# Designing a nanobody against a bacterial DUF4936 protein

A phenylalanine sits in a loop of this bacterial DUF4936 family protein, just ahead of a strand. Together with neighboring helices and strands, it formed a largely hydrophobic site for a 113-residue nanobody. All structures and binding effects here are model predictions, and none is an experimental finding.

Target sequence: MNIYHVWCNLKESRRDLEFAENVRALMEFLVKSGDMSAWRLTRRKLGFGPNELGEFHITMEFPSLVELEKTFGDMARRSGELEELHRKVFVMVTDFRSGLSRDFPDKERSG

Starting nanobody: QVQLVESGGGLVQPGRSLRLSCAASGYTVRFHLMAWYRQAPGKQRELVASITGMGFTDYADSVKGRFTISRDNGKNTVYLQMNSLKPEDTAVYYCNVDSRPYWGQGTQVTVSS

Computed backbone of the complex, before any changes:
């Protein structure tokens, strides 16, 4: 499994529930399209975590880099409902960080 | 390590345009957040524009409507189109990946009559 990570803060912390609803709408659209297999939104607990990462953490799971690239391509085309769903999330955030990880150990190395 | 090389700066008159380029090498930056920062003499480095791997852009208020960040993933390159340049845009411009604390030489932009 390939996991795309986002860490961010909100420009306005008081809009946290609105942010969560906007994230859910975007992620459910992407899951329904069949490109993304799972997602999760979490918030820092007890103030505990690395200072350089924002308090909100989004994970997006893709079976392969093909689905990941298709999703990023669809977002970059900026058309229709997807464009509006994505814009509603990104206008609210600051301190954006991203990363990509994969399941470990790699299946190829078990032989 | 990704290596970033900025280019396209120069001396121009107010109201003119420049296009900055940031060529990345070492590995693909296709999925990364890319950004342009600038630093004028005696001032702190400030964020000018950013673009996510999904193509979403954000801009400093001082450059909205005048500057456009874009990326060409086939060339592993990020651009900053700077229109309607003003003397206050004078600075060294730096490209950045994922907000990491790694900075190159930058490219000088000077806007002066």
């Amino acid at each position: 499994m390939n996991i795309y990570h986002v860490w961010c803060n909100l420009k306005e912390s008081r809009r946290d529930l609105e942010f969560a609803e906007n994230v859910r709408a975007l992620m459910e659209f992407l899951v329904k399209s069949g490109d993304m297999s799972a997602w999760r939104l979490t918030r820092r607990k007890l103030g505990f975590g690395p200072n350089e990462l924002g308090e909100f953490h989004i994970t997006m799971e893709f079976p392969s880099l093909v689905e990941l690239e298709k999703t990023f391509g669809d977002m970059a085309r900026r058309s229709g409902e997807l464009e509006e769903l994505h814009r509603k999330v990104f206008v609210m955030v600051t301190d954006f960080r991203s990363g990509l990880s994969r399941d470990f150990p790699d299946k190829e190395r078990s032989g | 390590q990704v290596q970033l090389v900025e280019s396209g700066g120069g001396l121009v008159q107010p109201g003119r345009s420049l296009r900055l380029s940031c060529a990345a090498s070492g590995y693909t930056v296709r999925f990364h957040l890319m950004a342009w920062y600038r630093q004028a003499p005696g001032k702190q480095r400030e964020l000018v524009a950013s673009i996510t791997g999904m193509g979403f852009t954000d801009y400093a208020d001082s450059v909205k409507g005048r500057f456009t960040i874009s990326r060409d993933n086939g060339k592993n390159t990020v651009y900053l189109q700077m229109n309607s340049l003003k003397p206050e845009d004078t600075a060294v411009y730096y490209c950045n990946v994922d907000s990491r604390p790694y900075w190159g030489q930058g490219t000088q932009v000077t806007v002066s009559s």

Residues are numbered sequentially along each chain, without an antibody numbering scheme. At the start, the nanobody's CDR1 loop met the target's Leu68, Glu69, Phe72 and loop residue Phe96. CDR2 lay against a nonpolar patch including the target's Met75 and Phe90, and CDR3 reached its Arg97 and Ser98. A script chose the replacements, all in the nanobody, and made each on the best design so far.

1. From what the model says, Arg30 to Val in CDR1 with Gly53 to Gln in CDR2 likely diminished binding. No reliable pose emerged. Valine could not reproduce Arg30's salt bridge with the target's Glu69, and glutamine added bulk near the target's Phe72. Either could have been responsible, and the starting design stayed.

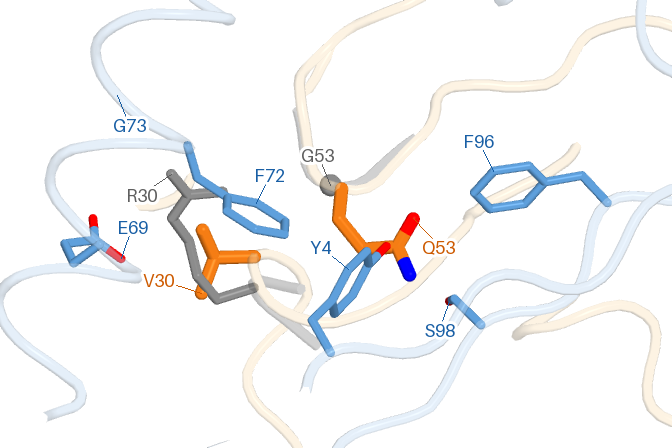
Arg30 to Val and Gly53 to Gln, laid onto the earlier pose near the target's Tyr4, Glu69 and Phe72, with old side chains gray, new ones orange and target residues blue. Throughout, dashed lines are the polar contacts of just the one model drawn; only those that persist from model to model count as bonds in the text.

2. Predicted binding with Leu33 to Asp in CDR1 and Ser99 to Trp in CDR3 surpassed that of the starting design. Leu33 had rested on the target's Phe96, whereas Asp33 hydrogen-bonded to the backbone and side chain of its Ser98. Trp99 kept serine's contact with the target's Arg97 and also covered Phe96. The pair seemed to add polar bonds while keeping that ring covered, and both were carried forward.

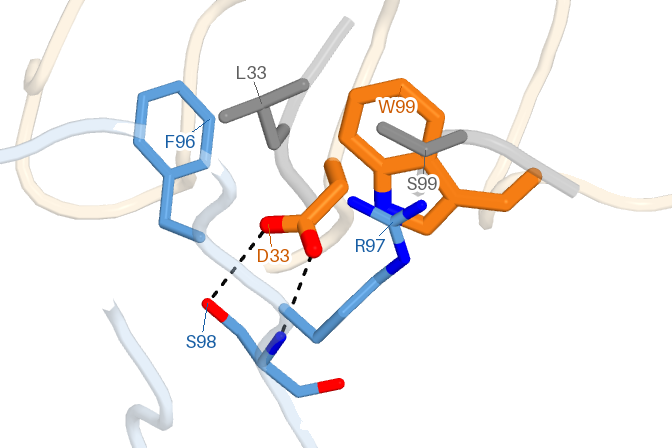
Leu33 to Asp and Ser99 to Trp beside the target's Phe96, Arg97 and Ser98.

3. Thr57 to Trp in CDR2 was predicted to be beneficial for binding. Threonine had only grazed the target's Phe90 and Phe96. The larger ring settled against the target's Arg78 and Phe90, probably burying more surface, and this became the best design so far.

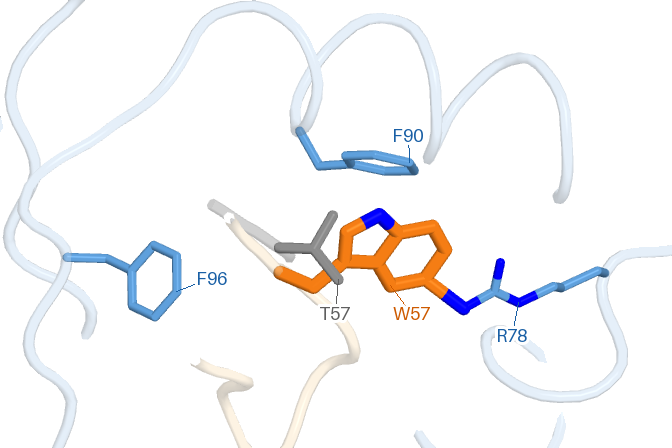
Thr57 to Trp with the target's Arg78, Phe90 and Phe96.

4. According to the model, Met54 to Ala with Trp57 to Tyr, both in CDR2, likely weakened binding. Alanine kept the backbone hydrogen bonds but lost methionine's reach to the target's Val6, Met60 and Met75. Tyrosine held the target's Phe90 and let go of Arg78. Reduced packing plausibly explained the drop, and neither replacement was kept.

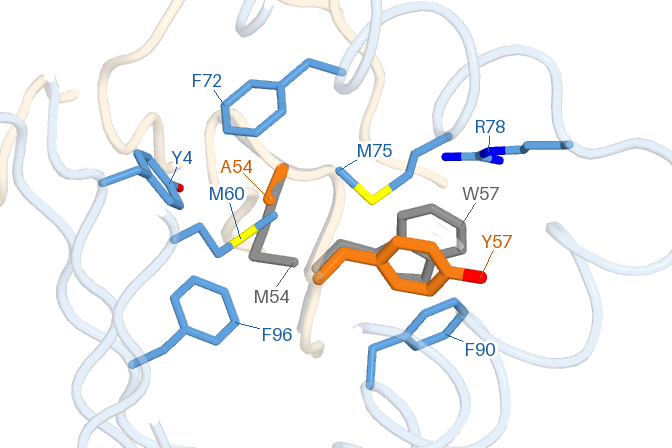
Met54 to Ala and Trp57 to Tyr among the target's Tyr4, Met60, Met75, Arg78 and Phe90.

5. The variant with Arg30 to Lys and, in CDR2, Asp58 to Phe trailed the best design so far in predicted binding. Lysine preserved the salt bridge to the target's Glu69. Phe58 still touched the target's Phe96 but gave up aspartate's hydrogen bond to Thr94, apparently for little in return. Asp33 also slipped off the target's Arg97. The pair was dropped.

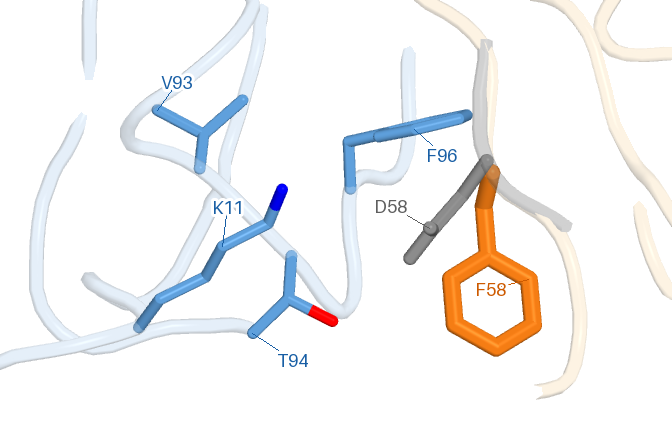
Asp58 to Phe near the target's Val93, Thr94 and Phe96.

6. Phe31 to Arg in CDR1 with Trp57 to Leu was predicted to be severely detrimental to binding. The model could not place this variant with confidence. Phe31 had lain against the target's Leu68, Glu69 and Phe72, a partly greasy surface that may suit a charged group poorly, though the loss of Trp57 could also have contributed.

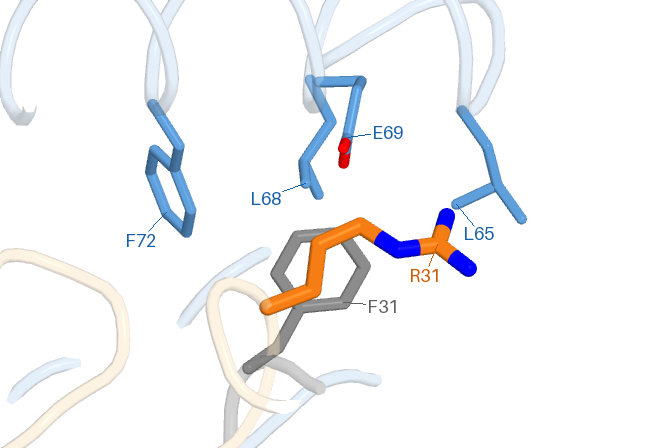
Phe31 to Arg near the target's Leu65, Leu68, Glu69 and Phe72.

7. By the model's account, Phe56 to Leu in CDR2 with Trp99 to Gly likely reduced binding sharply. No dependable pose was found. Phe56 had filled a pocket lined by the target's Val6, His86, Val89, Phe90, Val93 and Phe96, while Trp99 had covered Phe96 and Arg97. Shrinking both probably removed too much packing.

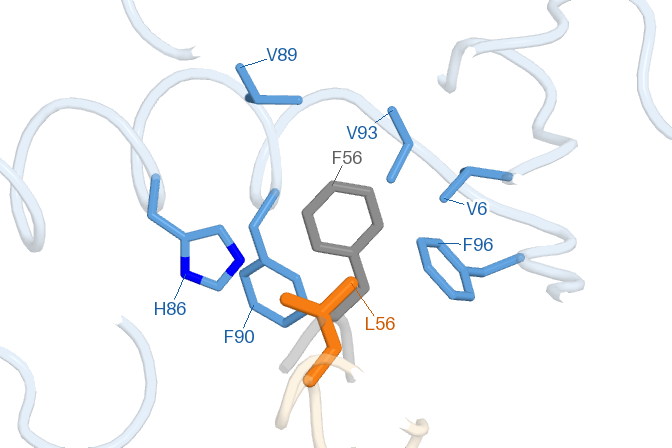
Phe56 to Leu among the target's Val6, His86, Val89, Phe90, Val93 and Phe96.

8. With Phe56 to Asp alone, modelled binding fell far behind that of the best design so far. Aspartate hydrogen-bonded to the target's His86 but no longer reached Val6, Val89 or Val93. The nanobody's Gly53 and Met54 lost their backbone hydrogen bonds, although Gly55 gained one to the target's Arg78. Burying a charge in a hydrophobic pocket is costly, and the new bonds apparently could not pay for it.

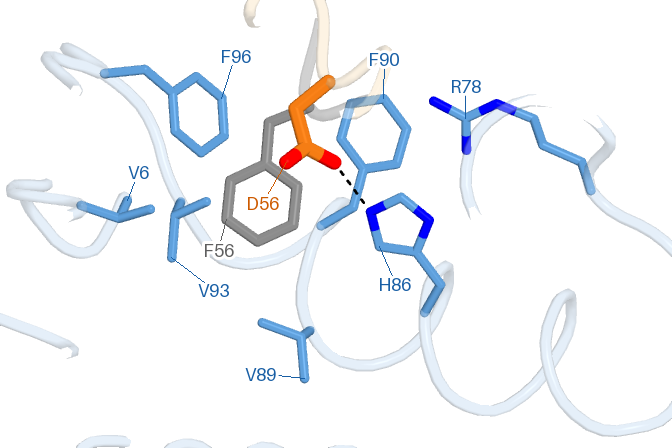
Phe56 to Asp with the target's Val6, Arg78, His86, Phe90 and Phe96.

9. Trp99 to Asn was computed to be very harmful to binding. The pose became uncertain, suggesting that the broad ring over the target's Phe96 and Arg97 mattered. Serine had sufficed here at the start, but Leu33 was then still present to cover Phe96.

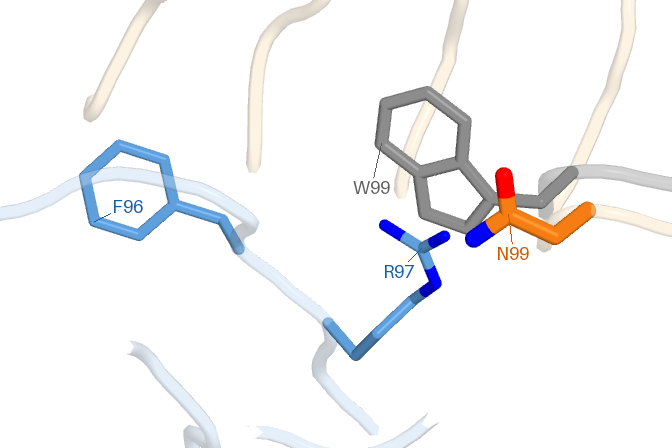
Trp99 to Asn beside the target's Phe96 and Arg97.

10. The model indicated that Arg30 to Gln with Phe31 to Tyr likely lowered binding. Glutamine touched the target's Phe72 and traded the salt bridge with Glu69 for a hydrogen bond to that residue's backbone. Tyr31 stayed on the target's Leu68 and Glu69 but left Phe72, and Met54 lost its backbone bond to the target's Tyr4. The missing charge pair was one plausible cause, and the design was set aside.

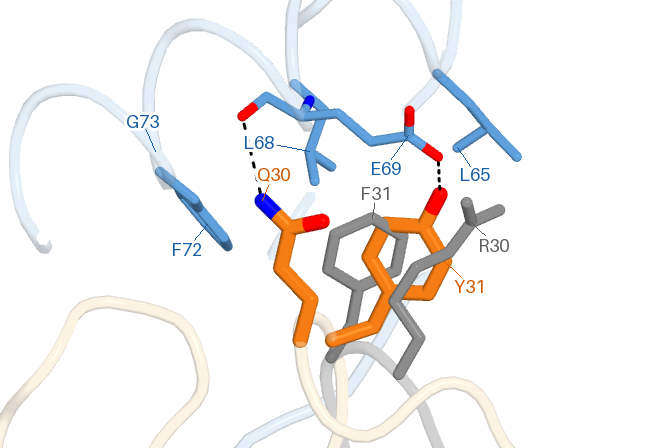
Arg30 to Gln and Phe31 to Tyr along the target's Leu68, Glu69 and Phe72.

11. For Gly55 to Phe with Phe56 to Lys, both in CDR2, expected binding lagged far behind that of the best design so far. No convincing pose remained. Gly55 had only brushed the target's Arg78, His86 and Phe90, so a ring there may have crowded the loop. Lysine, like aspartate earlier, put a charge where the pocket had held an aromatic group.

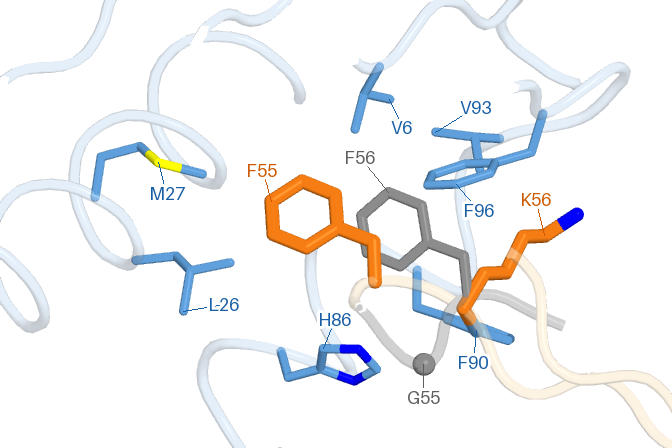
Gly55 to Phe and Phe56 to Lys near the target's Val6, His86, Phe90 and Phe96.

12. Gly53 to Phe with Trp99 to Asn was predicted to be strongly unfavorable for binding. The complex could not be modelled reliably. Gly53 had made a backbone hydrogen bond to the target's Tyr4, but Asn99 alone had already unsettled the pose, so little could be learned about Phe53.

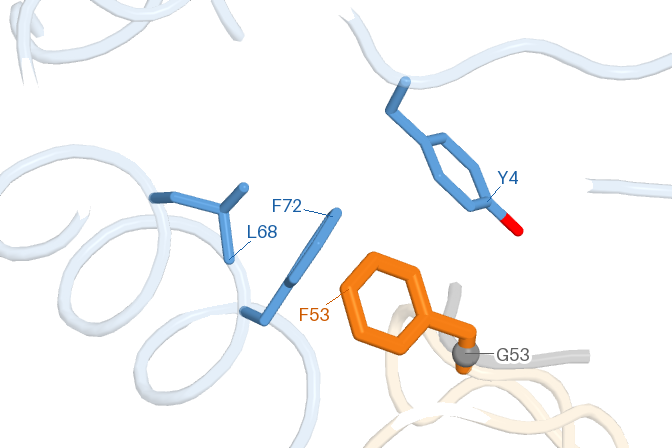
Gly53 to Phe near the target's Tyr4, Leu68 and Phe72.

13. From the model's results, Gly53 to Arg likely diminished binding greatly. This replacement alone left the pose in doubt. Where glycine's backbone came close to the target's Tyr4, there was probably no room for a long, charged side chain.

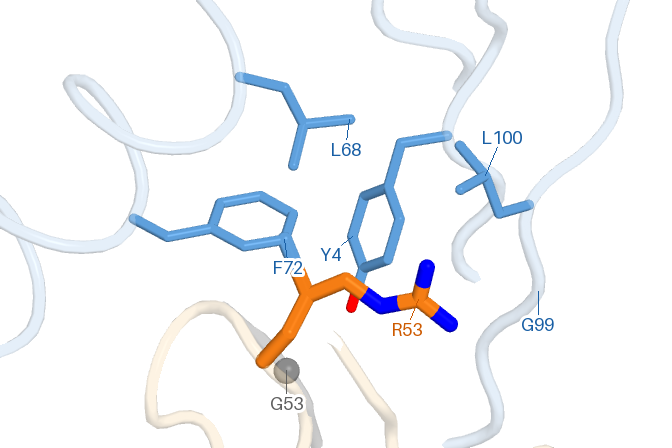
Gly53 to Arg with the target's Tyr4, Leu68, Phe72 and Leu100.

14. Predicted binding with Phe31 to Tyr and Gly55 to Ser resembled that of the best design so far. Tyr31 lost the target's Phe72 but hydrogen-bonded to Glu69, and Ser55, like glycine, made only glancing contact. Met54's bond to the target's Tyr4 and Phe56's contact with its Val6 disappeared. Gains and losses may have balanced, and neither replacement was adopted.

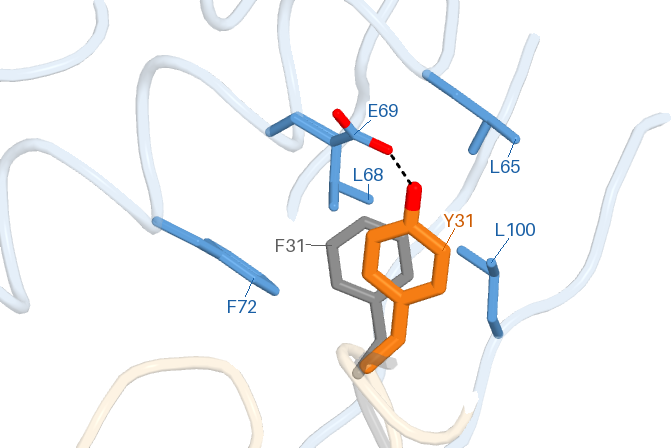
Phe31 to Tyr beside the target's Leu65, Leu68, Glu69 and Phe72.

15. Gly53 to Pro with Phe56 to Trp was predicted to be favorable for binding. Proline exchanged glycine's backbone hydrogen bond for packing against the target's Tyr4 and Phe72. Tryptophan kept phenylalanine's pocket contacts, reached the target's Cys8 and hydrogen-bonded to its His86. A fuller pocket and a stiffer loop may have outweighed contacts lost by the nanobody's Phe31, Asp33 and Ser50. Both replacements were carried forward, their separate shares unknown.

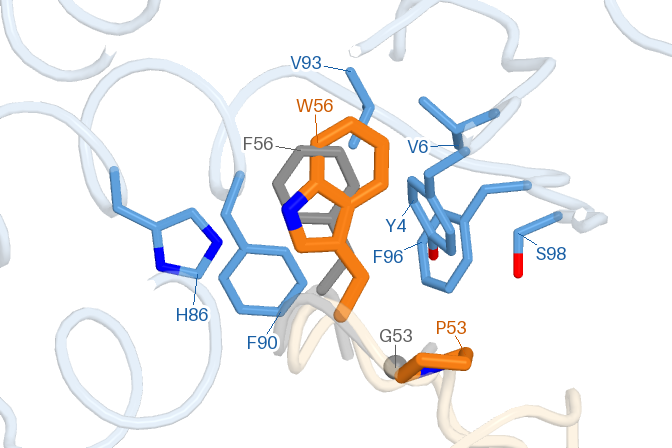
Gly53 to Pro and Phe56 to Trp with the target's Tyr4, Val6, His86, Phe90 and Phe96.

16. As the model saw it, Thr52 to Leu in CDR2 with Trp57 to Thr likely had little effect on binding. Leucine kept threonine's contact with the target's Phe96 and added Ser98. Trp57, by now resting only on the target's Phe90, gave way to a side chain that scarcely met it. Met54 lost some contacts, and the nanobody's Lys64 neared the target's like-charged Lys11. Leucine may have offset these costs, but the best design so far stayed.

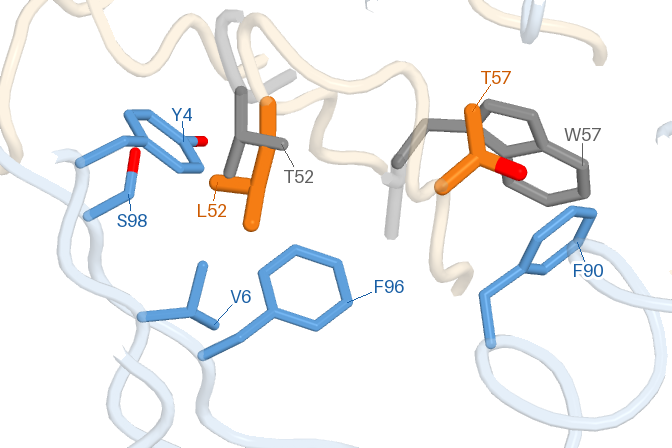
Thr52 to Leu and Trp57 to Thr near the target's Phe90, Phe96 and Ser98.

17. With Phe31 to Tyr alone, computed binding roughly matched that of the best design so far. Tyrosine kept the contacts with the target's Leu65, Leu68 and Glu69, added Leu100 and hydrogen-bonded to Glu69. These extra contacts brought no clear gain, for reasons the structure did not reveal, and Phe31 remained.

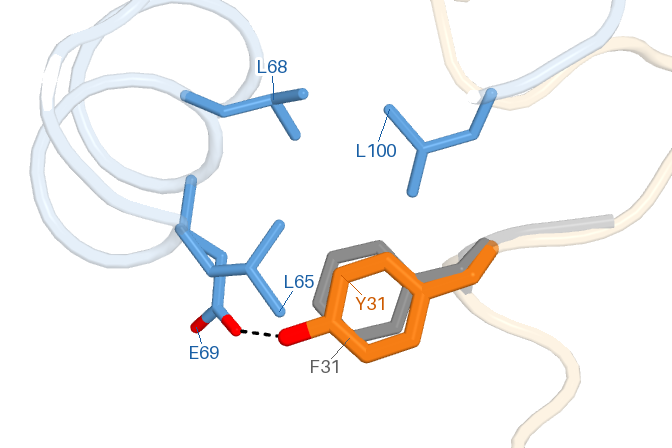
Phe31 to Tyr with the target's Leu65, Leu68, Glu69 and Leu100.

Design 15 was the best overall, carrying Leu33 to Asp, Gly53 to Pro, Phe56 to Trp, Thr57 to Trp and Ser99 to Trp. Its interface was modelled with confidence, and its predicted binding was far better than the starting design's.

Final nanobody: QVQLVESGGGLVQPGRSLRLSCAASGYTVRFHDMAWYRQAPGKQRELVASITPMGWWDYADSVKGRFTISRDNGKNTVYLQMNSLKPEDTAVYYCNVDWRPYWGQGTQVTVSS

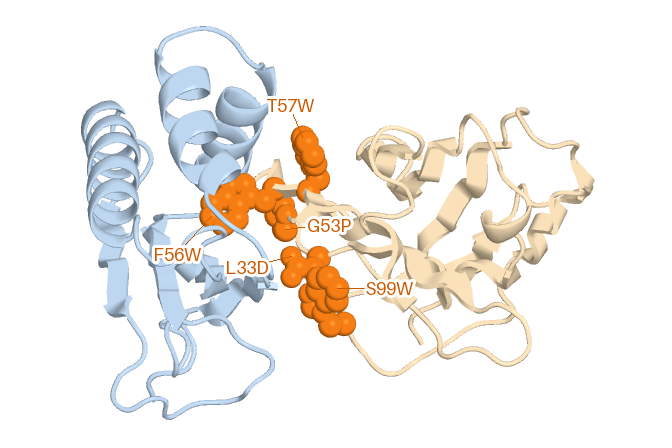
The whole final complex, with the target pale blue, the nanobody pale orange and side chains that differ from the start as orange spheres.

Against this target, the predictions favored an interface centered on CDR2. They preferred a large aromatic at nanobody position 56, filling the pocket around the target's Val6, Phe90 and Phe96. Beside it they favored compact proline or glycine at 53 and a long nonpolar methionine at 54, reaching the target's Met60 and Met75. Tryptophan helped at 57, though threonine served when paired with Leu52.

On the flanks, the predictions favored the nanobody's Asp33, bonded to the target's Ser98, together with Trp99 against the target's Arg97. They also supported keeping Arg30 opposite the target's Glu69 and either phenylalanine or tyrosine at 31. The clearest things to avoid were a charge at 56, a long side chain at 53 and a small residue at 99 once Asp33 was in place.